# Designing a minibinder against a Streptomyces stress responsive protein

The target is a stress responsive protein from Streptomyces sp. CB01881, or possibly one domain of it.

Target sequence: MQDHWSHGGTLRHRRGPGTGPRRSGIQRRDGAVPSFEEKAMIFHINRLTPKPDLSEEQLKACLDLLRQVGETCPAVKSYVVGPHPTGGFAYGAVFVIEDLDGYHEYLNHPAHVRLELEGIGYLARFEAFDITDSADPEIKAKIEQVQARHFAEHPEIAALVAQAASFTRPGGEDTTTPSS

Starting binder, 73 residues: SVMDFVFKAKEMSIEENKELIKISEKLIKILEKEVEKLEKAGDKEKAEKVEEALQMVKTAYNVLKIMYIAKLD

Computed backbone of the complex, before any changes:
């Protein structure tokens, strides 16, 4: 949340408040408080538990794969990687992504591709999901489409994720984990 | 191999893909019940073999779902 959306904003702002009729033929368009949809963000969240037999070096490598995505991918505006104190997992990550185009860039960025190719093997348990303040009723389907395009473009990753999803997902929802 | 199936799922028609998803869902339910039955009967060796088959079907199902969604647009 945040405050997040558009508000530094107040308005530009009528400086001519009421005062004067029209001024020179330009108006200050104010009222255009940007709609909240213009500021809708996508928070991509991972929860994970490494395999119990990882060395400390392997655990650091696993978490560093996540950190490298946040450090190097321009589409990630902010990120957190660290312990996850609740929920039955050990660690978590949040990646803040501006929109669906940014989500596509995030998924296909070399650091994220490396995370997928090298990181899935470290995990005993993994869950990914998105939180968004988008008002678009189709946003879930659009996120799923972006994820599916990523996997169609990367058959080797699709194969890895398909195999991992059948082992690491504890049930509940559809088992495709499109957000990896 | 799983890679070969990924390419087959990518190339199949959307209609065939959808039908295979339906078949896979039914088969998964059947195999899950069989694993549960064998585990309750104490037949761990057979339960493990059926579990291996179940995981192969779940993998194929996941591939089919991914490629189906990619075809919707």
């Amino acid at each position: 949340m945040q405050d997040h959306w558009s508000h530094g904003g107040t308005l530009r702002h009528r400086r001519g408040p009421g005062t004067g009729p029209r001024r020179s033929g330009i108006q200050r368009r104010d009222g255009a408080v940007p709609s909240f949809e213009e500021k809708a963000m996508i928070f991509h969240i991972n929860r994970l538990t490494p395999k119990p037999d990882l060395s400390e070096e392997q655990l650091k490598a696993c978490l560093d794969l996540l950190r490298q995505v946040g450090e190097t991918c321009p589409a990630v505006k902010s990120y957190v990687v660290g312990p996850h104190p609740t929920g039955g997992f050990a660690y978590g990550a949040v990646f803040v992504i501006e929109d669906l185009d940014g989500y596509h860039e995030y998924l296909n960025h070399p650091a994220h591709v490396r995370l997928e190719l090298e990181g899935i093997g470290y995990l005993a348990r993994f869950e990914a999901f998105d939180i968004t303040d988008s008002a678009d009723p189709e946003i879930k389907a659009k996120i799923e489409q972006v994820q599916a395009r990523h996997f169609a473009e990367h058959p080797e990753i699709a194969a890895l994720v398909a195999q991992a999803a059948s082992f690491t997902r504890p049930g509940g929802e559809d088992t495709t984990t499109p957000s990896s | 191999s799983v890679m070969d199936f990924v390419f087959k799922a990518k190339e199949m028609s959307i209609e065939e893909n959808k039908e295979l998803i339906k078949i896979s869902e039914k088969l998964i339910k059947i195999l899950e019940k069989e694993v549960e039955k064998l585990e309750k009967a104490g037949d761990k060796e057979k339960a493990e073999k059926v579990e291996e088959a179940l995981q192969m079907v779940k993998t194929a199902y996941n591939v089919l779902k991914i490629m189906y969604i990619a075809k919707l647009d």

The site is a largely helical stretch near the target's C-terminus, from about E144 to F167. The starting binder meets it with helices 1 and 3. All structures and binding effects described here are computed predictions, not laboratory measurements.

Each step mutates the parent sequence, meaning the best design up to that point. Mutations always refer to the binder.

## Step 1

Briefly, what does N62D + I66F do to binding?

It is predicted to impair it severely, so the parent sequence stays. On helix 3, N62 hydrogen-bonds to the backbone of target A162, and I66 rests against target F151. The variant has no reliable placement on the target. Aspartate lacks asparagine's hydrogen-bond donor and phenylalanine may crowd F151, but either mutation could be responsible.

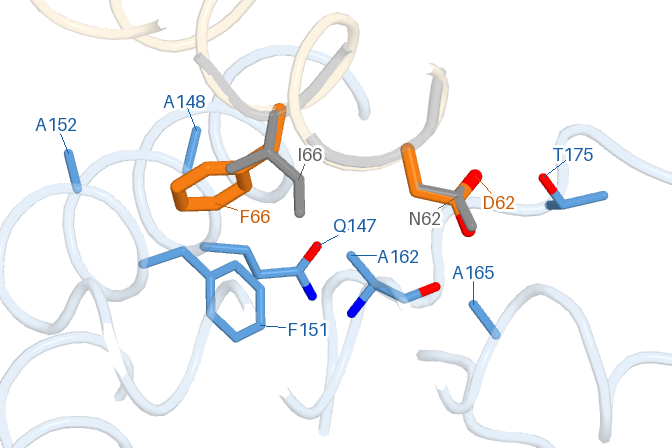
N62D + I66F overlaid on the parent pose, with old side chains in gray, new ones in orange and target residues, including F151 and A162, in blue. Here and below, any dashes link polar atoms that lie close in one sampled model; a bond that most other predictions lack is treated as absent in the text.

## Step 2

Can the M3L + K58R variant out-bind the parent sequence?

Yes, it is predicted to, and both mutations carry forward. On helix 1, L3 keeps methionine's contacts with target P155 and E156. On helix 3, R58 touches target S166 as lysine did and also reaches target R169, despite their like charges. Leucine may offer a less flexible nonpolar surface and arginine a broader one, though their contributions cannot be separated.

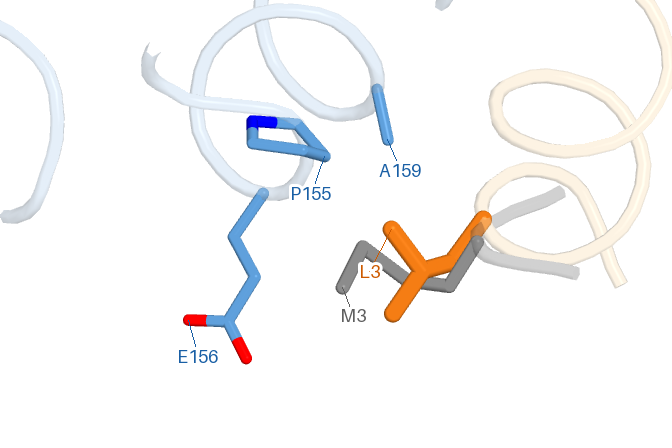
M3L beside target P155, E156 and A159.

## Step 3

In your opinion, does L64Y push affinity up or down?

Down sharply, in the prediction, and the mutation is discarded. L64 on helix 3 has no lasting contact with the target, yet with tyrosine there the model cannot place the binder with confidence. Contacts do not explain this. Perhaps the larger, more polar ring disturbs the packing of the binder's own helices.

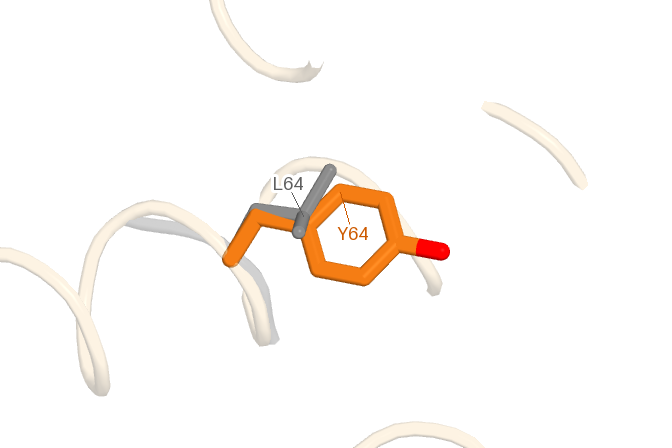
L64Y overlaid on the parent pose, with no target residue near enough to show.

## Step 4

Is it true that I66L + A70G would leave binding unaffected?

No, predicted binding drops steeply, and the parent sequence is kept. I66 and A70 on helix 3 lie against target F151 and A148, respectively, whereas the variant finds no dependable binding position. Leucine reshapes one nonpolar contact, while glycine removes a methyl group from the other and tends to loosen helices. Either change might undo the fit.

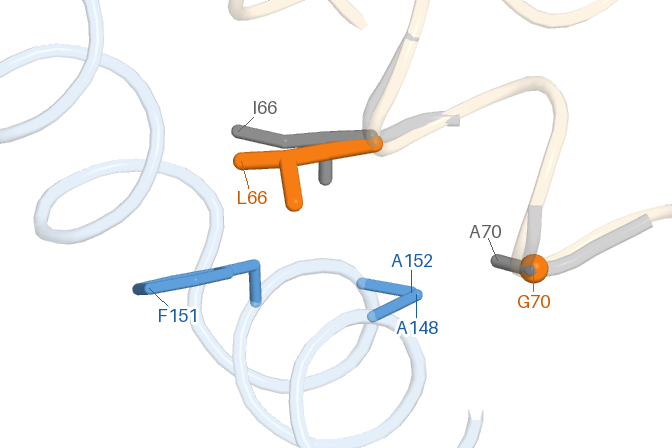
I66L + A70G overlaid on the parent pose, near target A148, F151 and A152.

## Step 5

Imagine a binder that differs from the parent sequence only by V63L. How would its affinity compare?

Predicted affinity is roughly unchanged, so valine stays. V63 on helix 3 only grazes target A162, while the longer leucine settles against both A158 and A162. There appears to be room for it, but added contact need not improve a design.

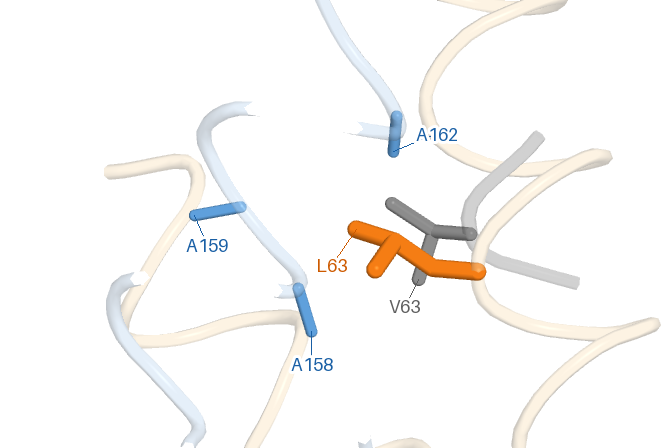
V63L beside target A158, A159 and A162.

## Step 6

In short, how does Q55F affect binding?

It improves predicted binding and joins the parent sequence. Q55 on helix 3 makes only glancing contact with target S166 and F167. Phenylalanine lies against both of them and Q163, plausibly because a flat, nonpolar ring suits the surface beside F167 better than a flexible amide.

Other contacts appear too: the backbone of binder T59 and binder N62 form hydrogen bonds with target S166, and binder I66 touches target P178. The ring may help seat the whole helix.

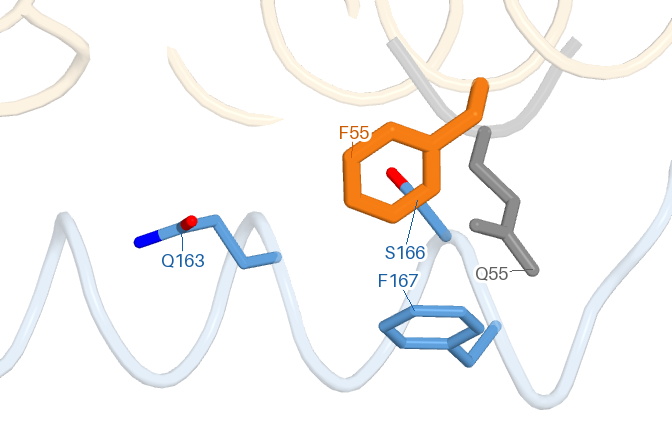
Q55F beside target Q163, S166 and F167.

## Step 7

Can K10D + E32S bind more tightly than the parent sequence?

No, it falls far short in the prediction and is dropped. K10 on helix 1 hydrogen-bonds to the backbone of target A152, while E32 on helix 2 makes no consistent target contact. The variant's position on the target is uncertain. Short, negative aspartate cannot replace lysine as a donor, which makes K10D the likelier cause, though E32S may also weaken its helix.

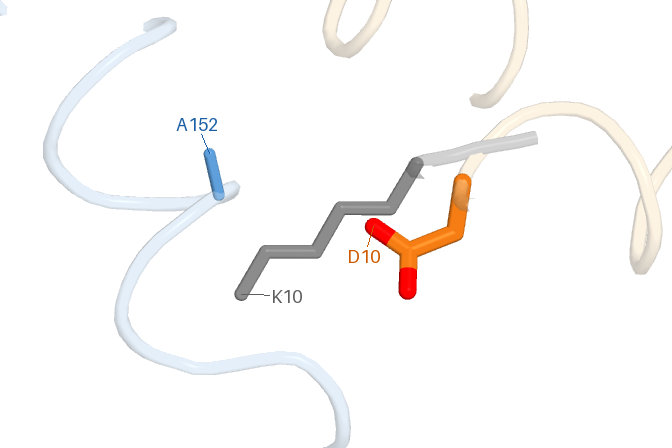
K10D overlaid on the parent pose, near target A152.

## Step 8

Would you expect T59Q to move affinity up or down?

Down by a wide margin, as modelled, so threonine stays. T59 on helix 3 nestles against target A162 and Q163 and hydrogen-bonds to S166 through both side chain and backbone. Q59 merely brushes A162 and Q163, and the binder shifts. Binder F55 loses target Q163 and F167, and binder N62 loses its bond to the A162 backbone. Glutamine is probably too long for a spot where the helices approach closely.

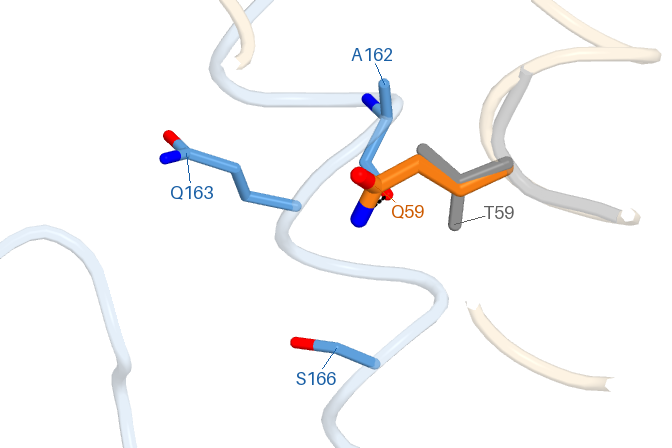
T59Q near target A162, Q163 and S166, with the parent binder overlaid on the new pose.

## Step 9

Is it true that R58W makes no difference to binding?

No, computed binding drops, and arginine is retained. R58 on helix 3 lies against target S166. With tryptophan, the binder adopts a different pose, in which W58 touches target P85, G92, A93 and V94. The bulky ring may fit the original site poorly or favor this mostly nonpolar patch. Either way, its new contacts do not come with a better design.

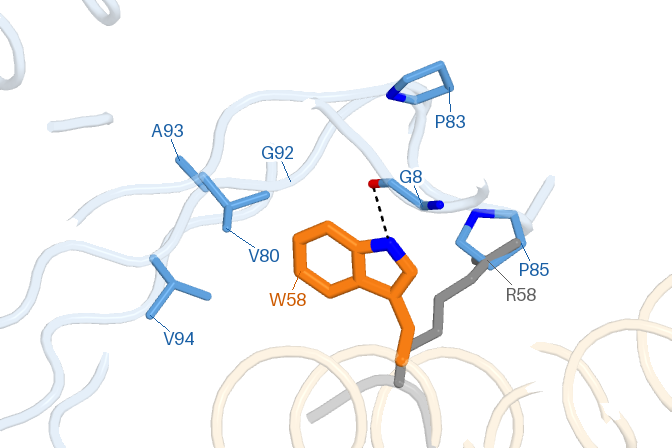
R58W near target P85, G92, A93 and V94, with the parent binder overlaid on the new pose.

## Step 10

Picture the parent sequence with only V6K + F55W changed. How would its affinity compare?

Predicted affinity is much lower, and neither mutation is kept. V6 on helix 1 sits against target P155 and A159, and F55 covers target Q163, S166 and F167. The variant yields no trustworthy complex. Lysine brings charge to a nonpolar patch, and tryptophan may outgrow the space that phenylalanine fills, but neither is tested alone.

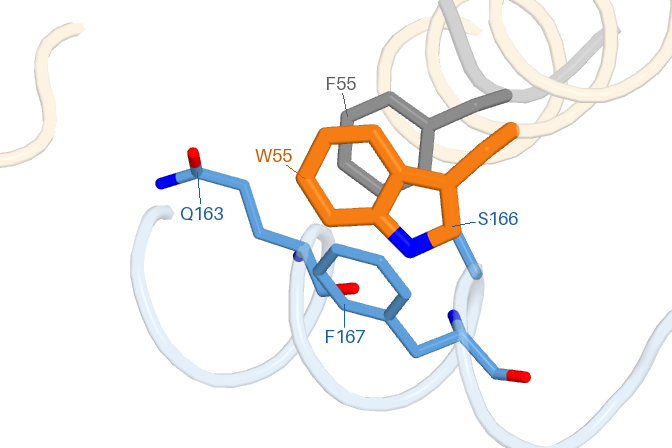
F55W overlaid on the parent pose, near target Q163, S166 and F167.

## Step 11

Briefly, what happens to binding with N62D + I69H?

The model predicts a severe loss, so the parent sequence stands. N62 now hydrogen-bonds to target S166 as well as the A162 backbone. I69, late in helix 3, contacts target E144, Q145 and A148, and makes a backbone hydrogen bond with Q145. The variant cannot be placed reliably.

N62D also features in step 1, which strengthens the suspicion that the amide matters. Still, exchanging branched isoleucine for a polar ring could be damaging by itself.

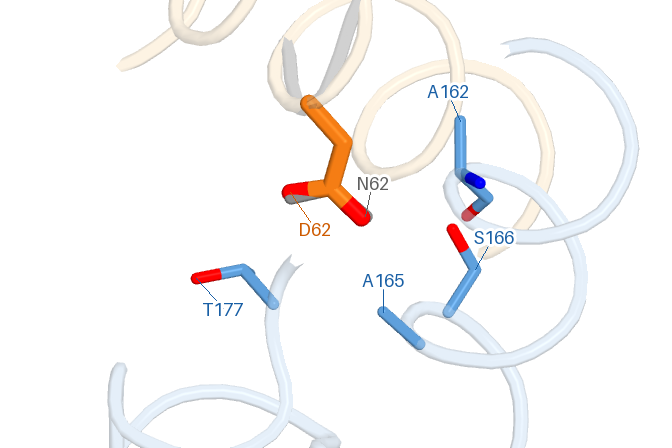
N62D overlaid on the parent pose, near target A162, A165 and S166.

## Step 12

Can the L27E variant out-bind the parent sequence?

Yes, according to the prediction, and it becomes the new parent sequence. Neither leucine nor glutamate at this helix 2 position makes lasting contact with the target, so the interface offers no explanation. Glutamate might stabilize the binder by pairing with its nearby lysines, but that is conjecture.

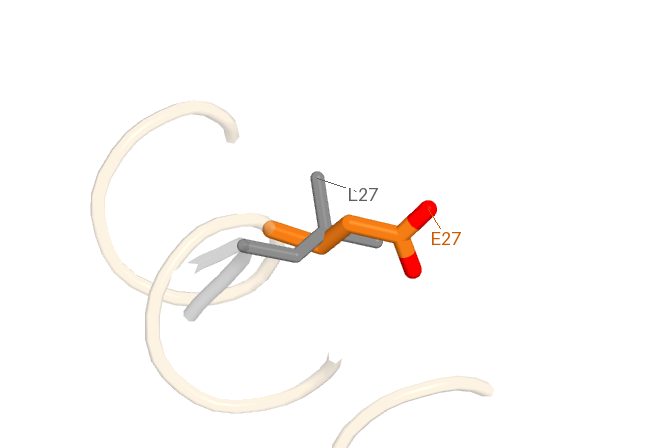
L27E, with no target residue near enough to show.

## Step 13

What is your view: does V6A + N62Q send affinity up or down?

Down, the model predicts, and the pair is set aside. A6 only skims target P155 and A159, which valine contacts firmly. Q62 still touches target A162 but loses asparagine's hydrogen bonds to A162 and S166. Binder L3 also loses target P155.

Binder R58 gains a backbone hydrogen bond with target S166, and binder D73 gains contact with target Q145, evidently without compensating. Alanine may be too small, glutamine too long, or both.

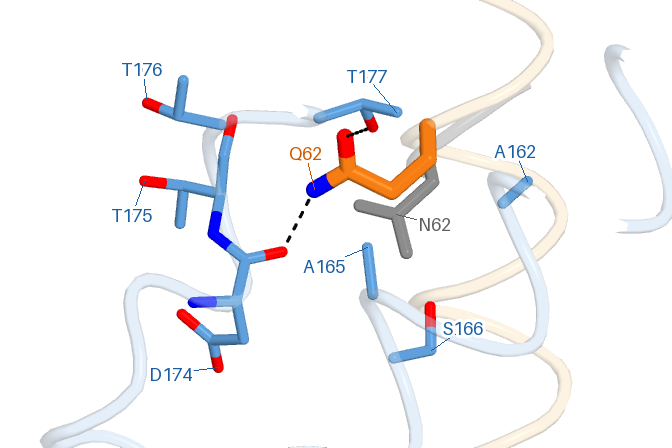
N62Q near target A162, A165 and S166.

## Step 14

Is it true that binding would be unaffected by V6T?

No, binding is predicted to weaken, so valine remains. V6 touches target P155 and A159, whereas T6 keeps only P155. Threonine has nearly the same shape but replaces a methyl group with a hydroxyl, suggesting that this patch favors a fully nonpolar partner. That reading also fits the variants containing V6K and V6A.

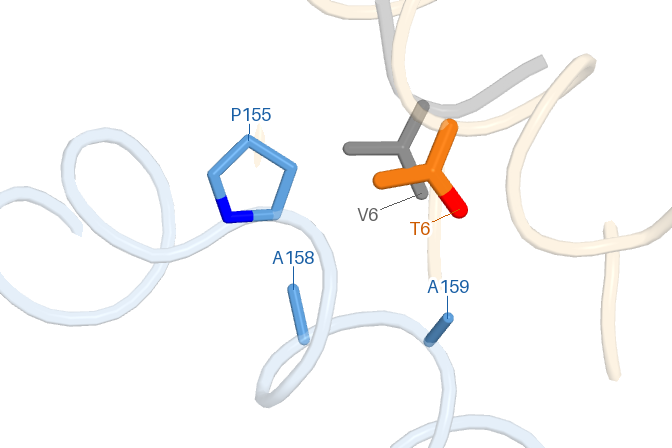
V6T beside target P155, A158 and A159.

## Step 15

Suppose F7Y + V50A is the only change to the parent sequence. How would affinity compare?

Predicted affinity is higher, and both mutations are adopted. On helix 1, Y7 rests against target P155 just as phenylalanine does. Position 50 on helix 3 has no consistent target contact before or after. The contacts therefore leave the gain unexplained. Tyrosine's hydroxyl may suit a partly exposed ring, and alanine favors helices more than valine does, but neither can take the credit alone.

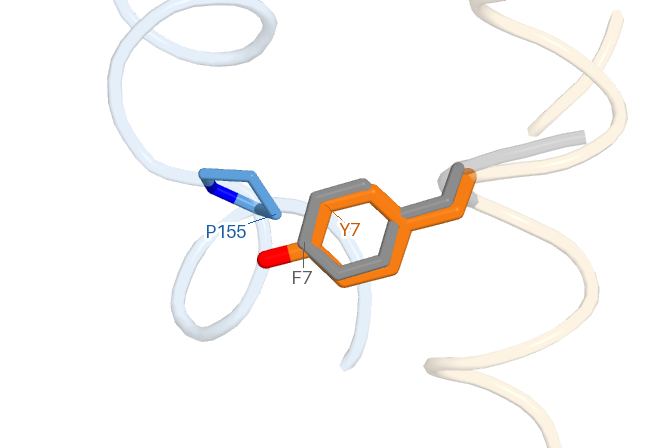
F7Y beside target P155.

## Step 16

In brief, what does Y61F + A70H do to binding?

It impairs predicted binding, leaving the parent sequence unchanged. Position 61 on helix 3 makes no sustained target contact with either ring. A70 touches target A148, while H70 extends to R149 and A152 as well. Histidine may crowd a close fit despite touching more residues, although losing the Y61 hydroxyl could also matter.

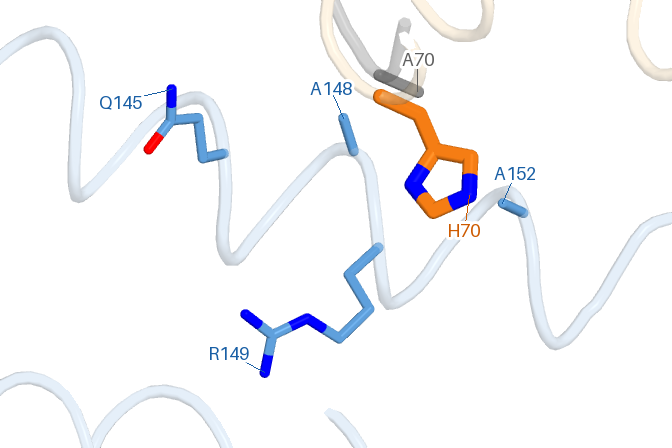
A70H beside target Q145, A148, R149 and A152.

## The final design

The best design overall comes from step 15 and carries M3L + F7Y + L27E + V50A + Q55F + K58R. It is predicted to bind far better than the starting binder, with a confidently modelled interface.

Final sequence: SVLDFVYKAKEMSIEENKELIKISEKEIKILEKEVEKLEKAGDKEKAEKAEEALFMVRTAYNVLKIMYIAKLD

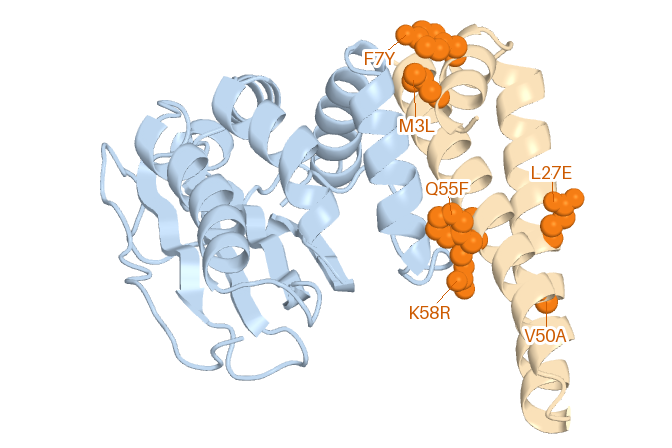
The final complex, with the target in pale blue, the binder in pale orange and side chains that differ from the start as orange spheres.

## What this target wants from a binder

The predictions favor nonpolar side chains on helix 1. Binder V2, L3, V6 and Y7 cover the patch formed by target P155, E156, A159 and Q163. Valine is preferred to the more polar threonine at position 6. Beside this patch, a long donor such as K10 can reach the backbone of target A152.

On helix 3, they favor phenylalanine at position 55, against target Q163, S166 and F167, with R58 alongside S166 and P170. Compact T59 and N62 supply hydrogen bonds around target A162 and S166. Farther along, aliphatic I66, M67, I69 and A70 meet target F151, A152 and A148, and binder D73 forms a salt bridge with target R149.

The clearest mutations to avoid, each unfavorable alone in the predictions, are V6T, R58W, T59Q and L64Y. Aspartate at 10 or 62, tryptophan at 55 and replacements at 66, 69 or 70 are suspect, though tried only in pairs. Overall, the predictions favor side chains whose size and polarity match the site over those that simply touch more of it, and positions away from the interface can matter too.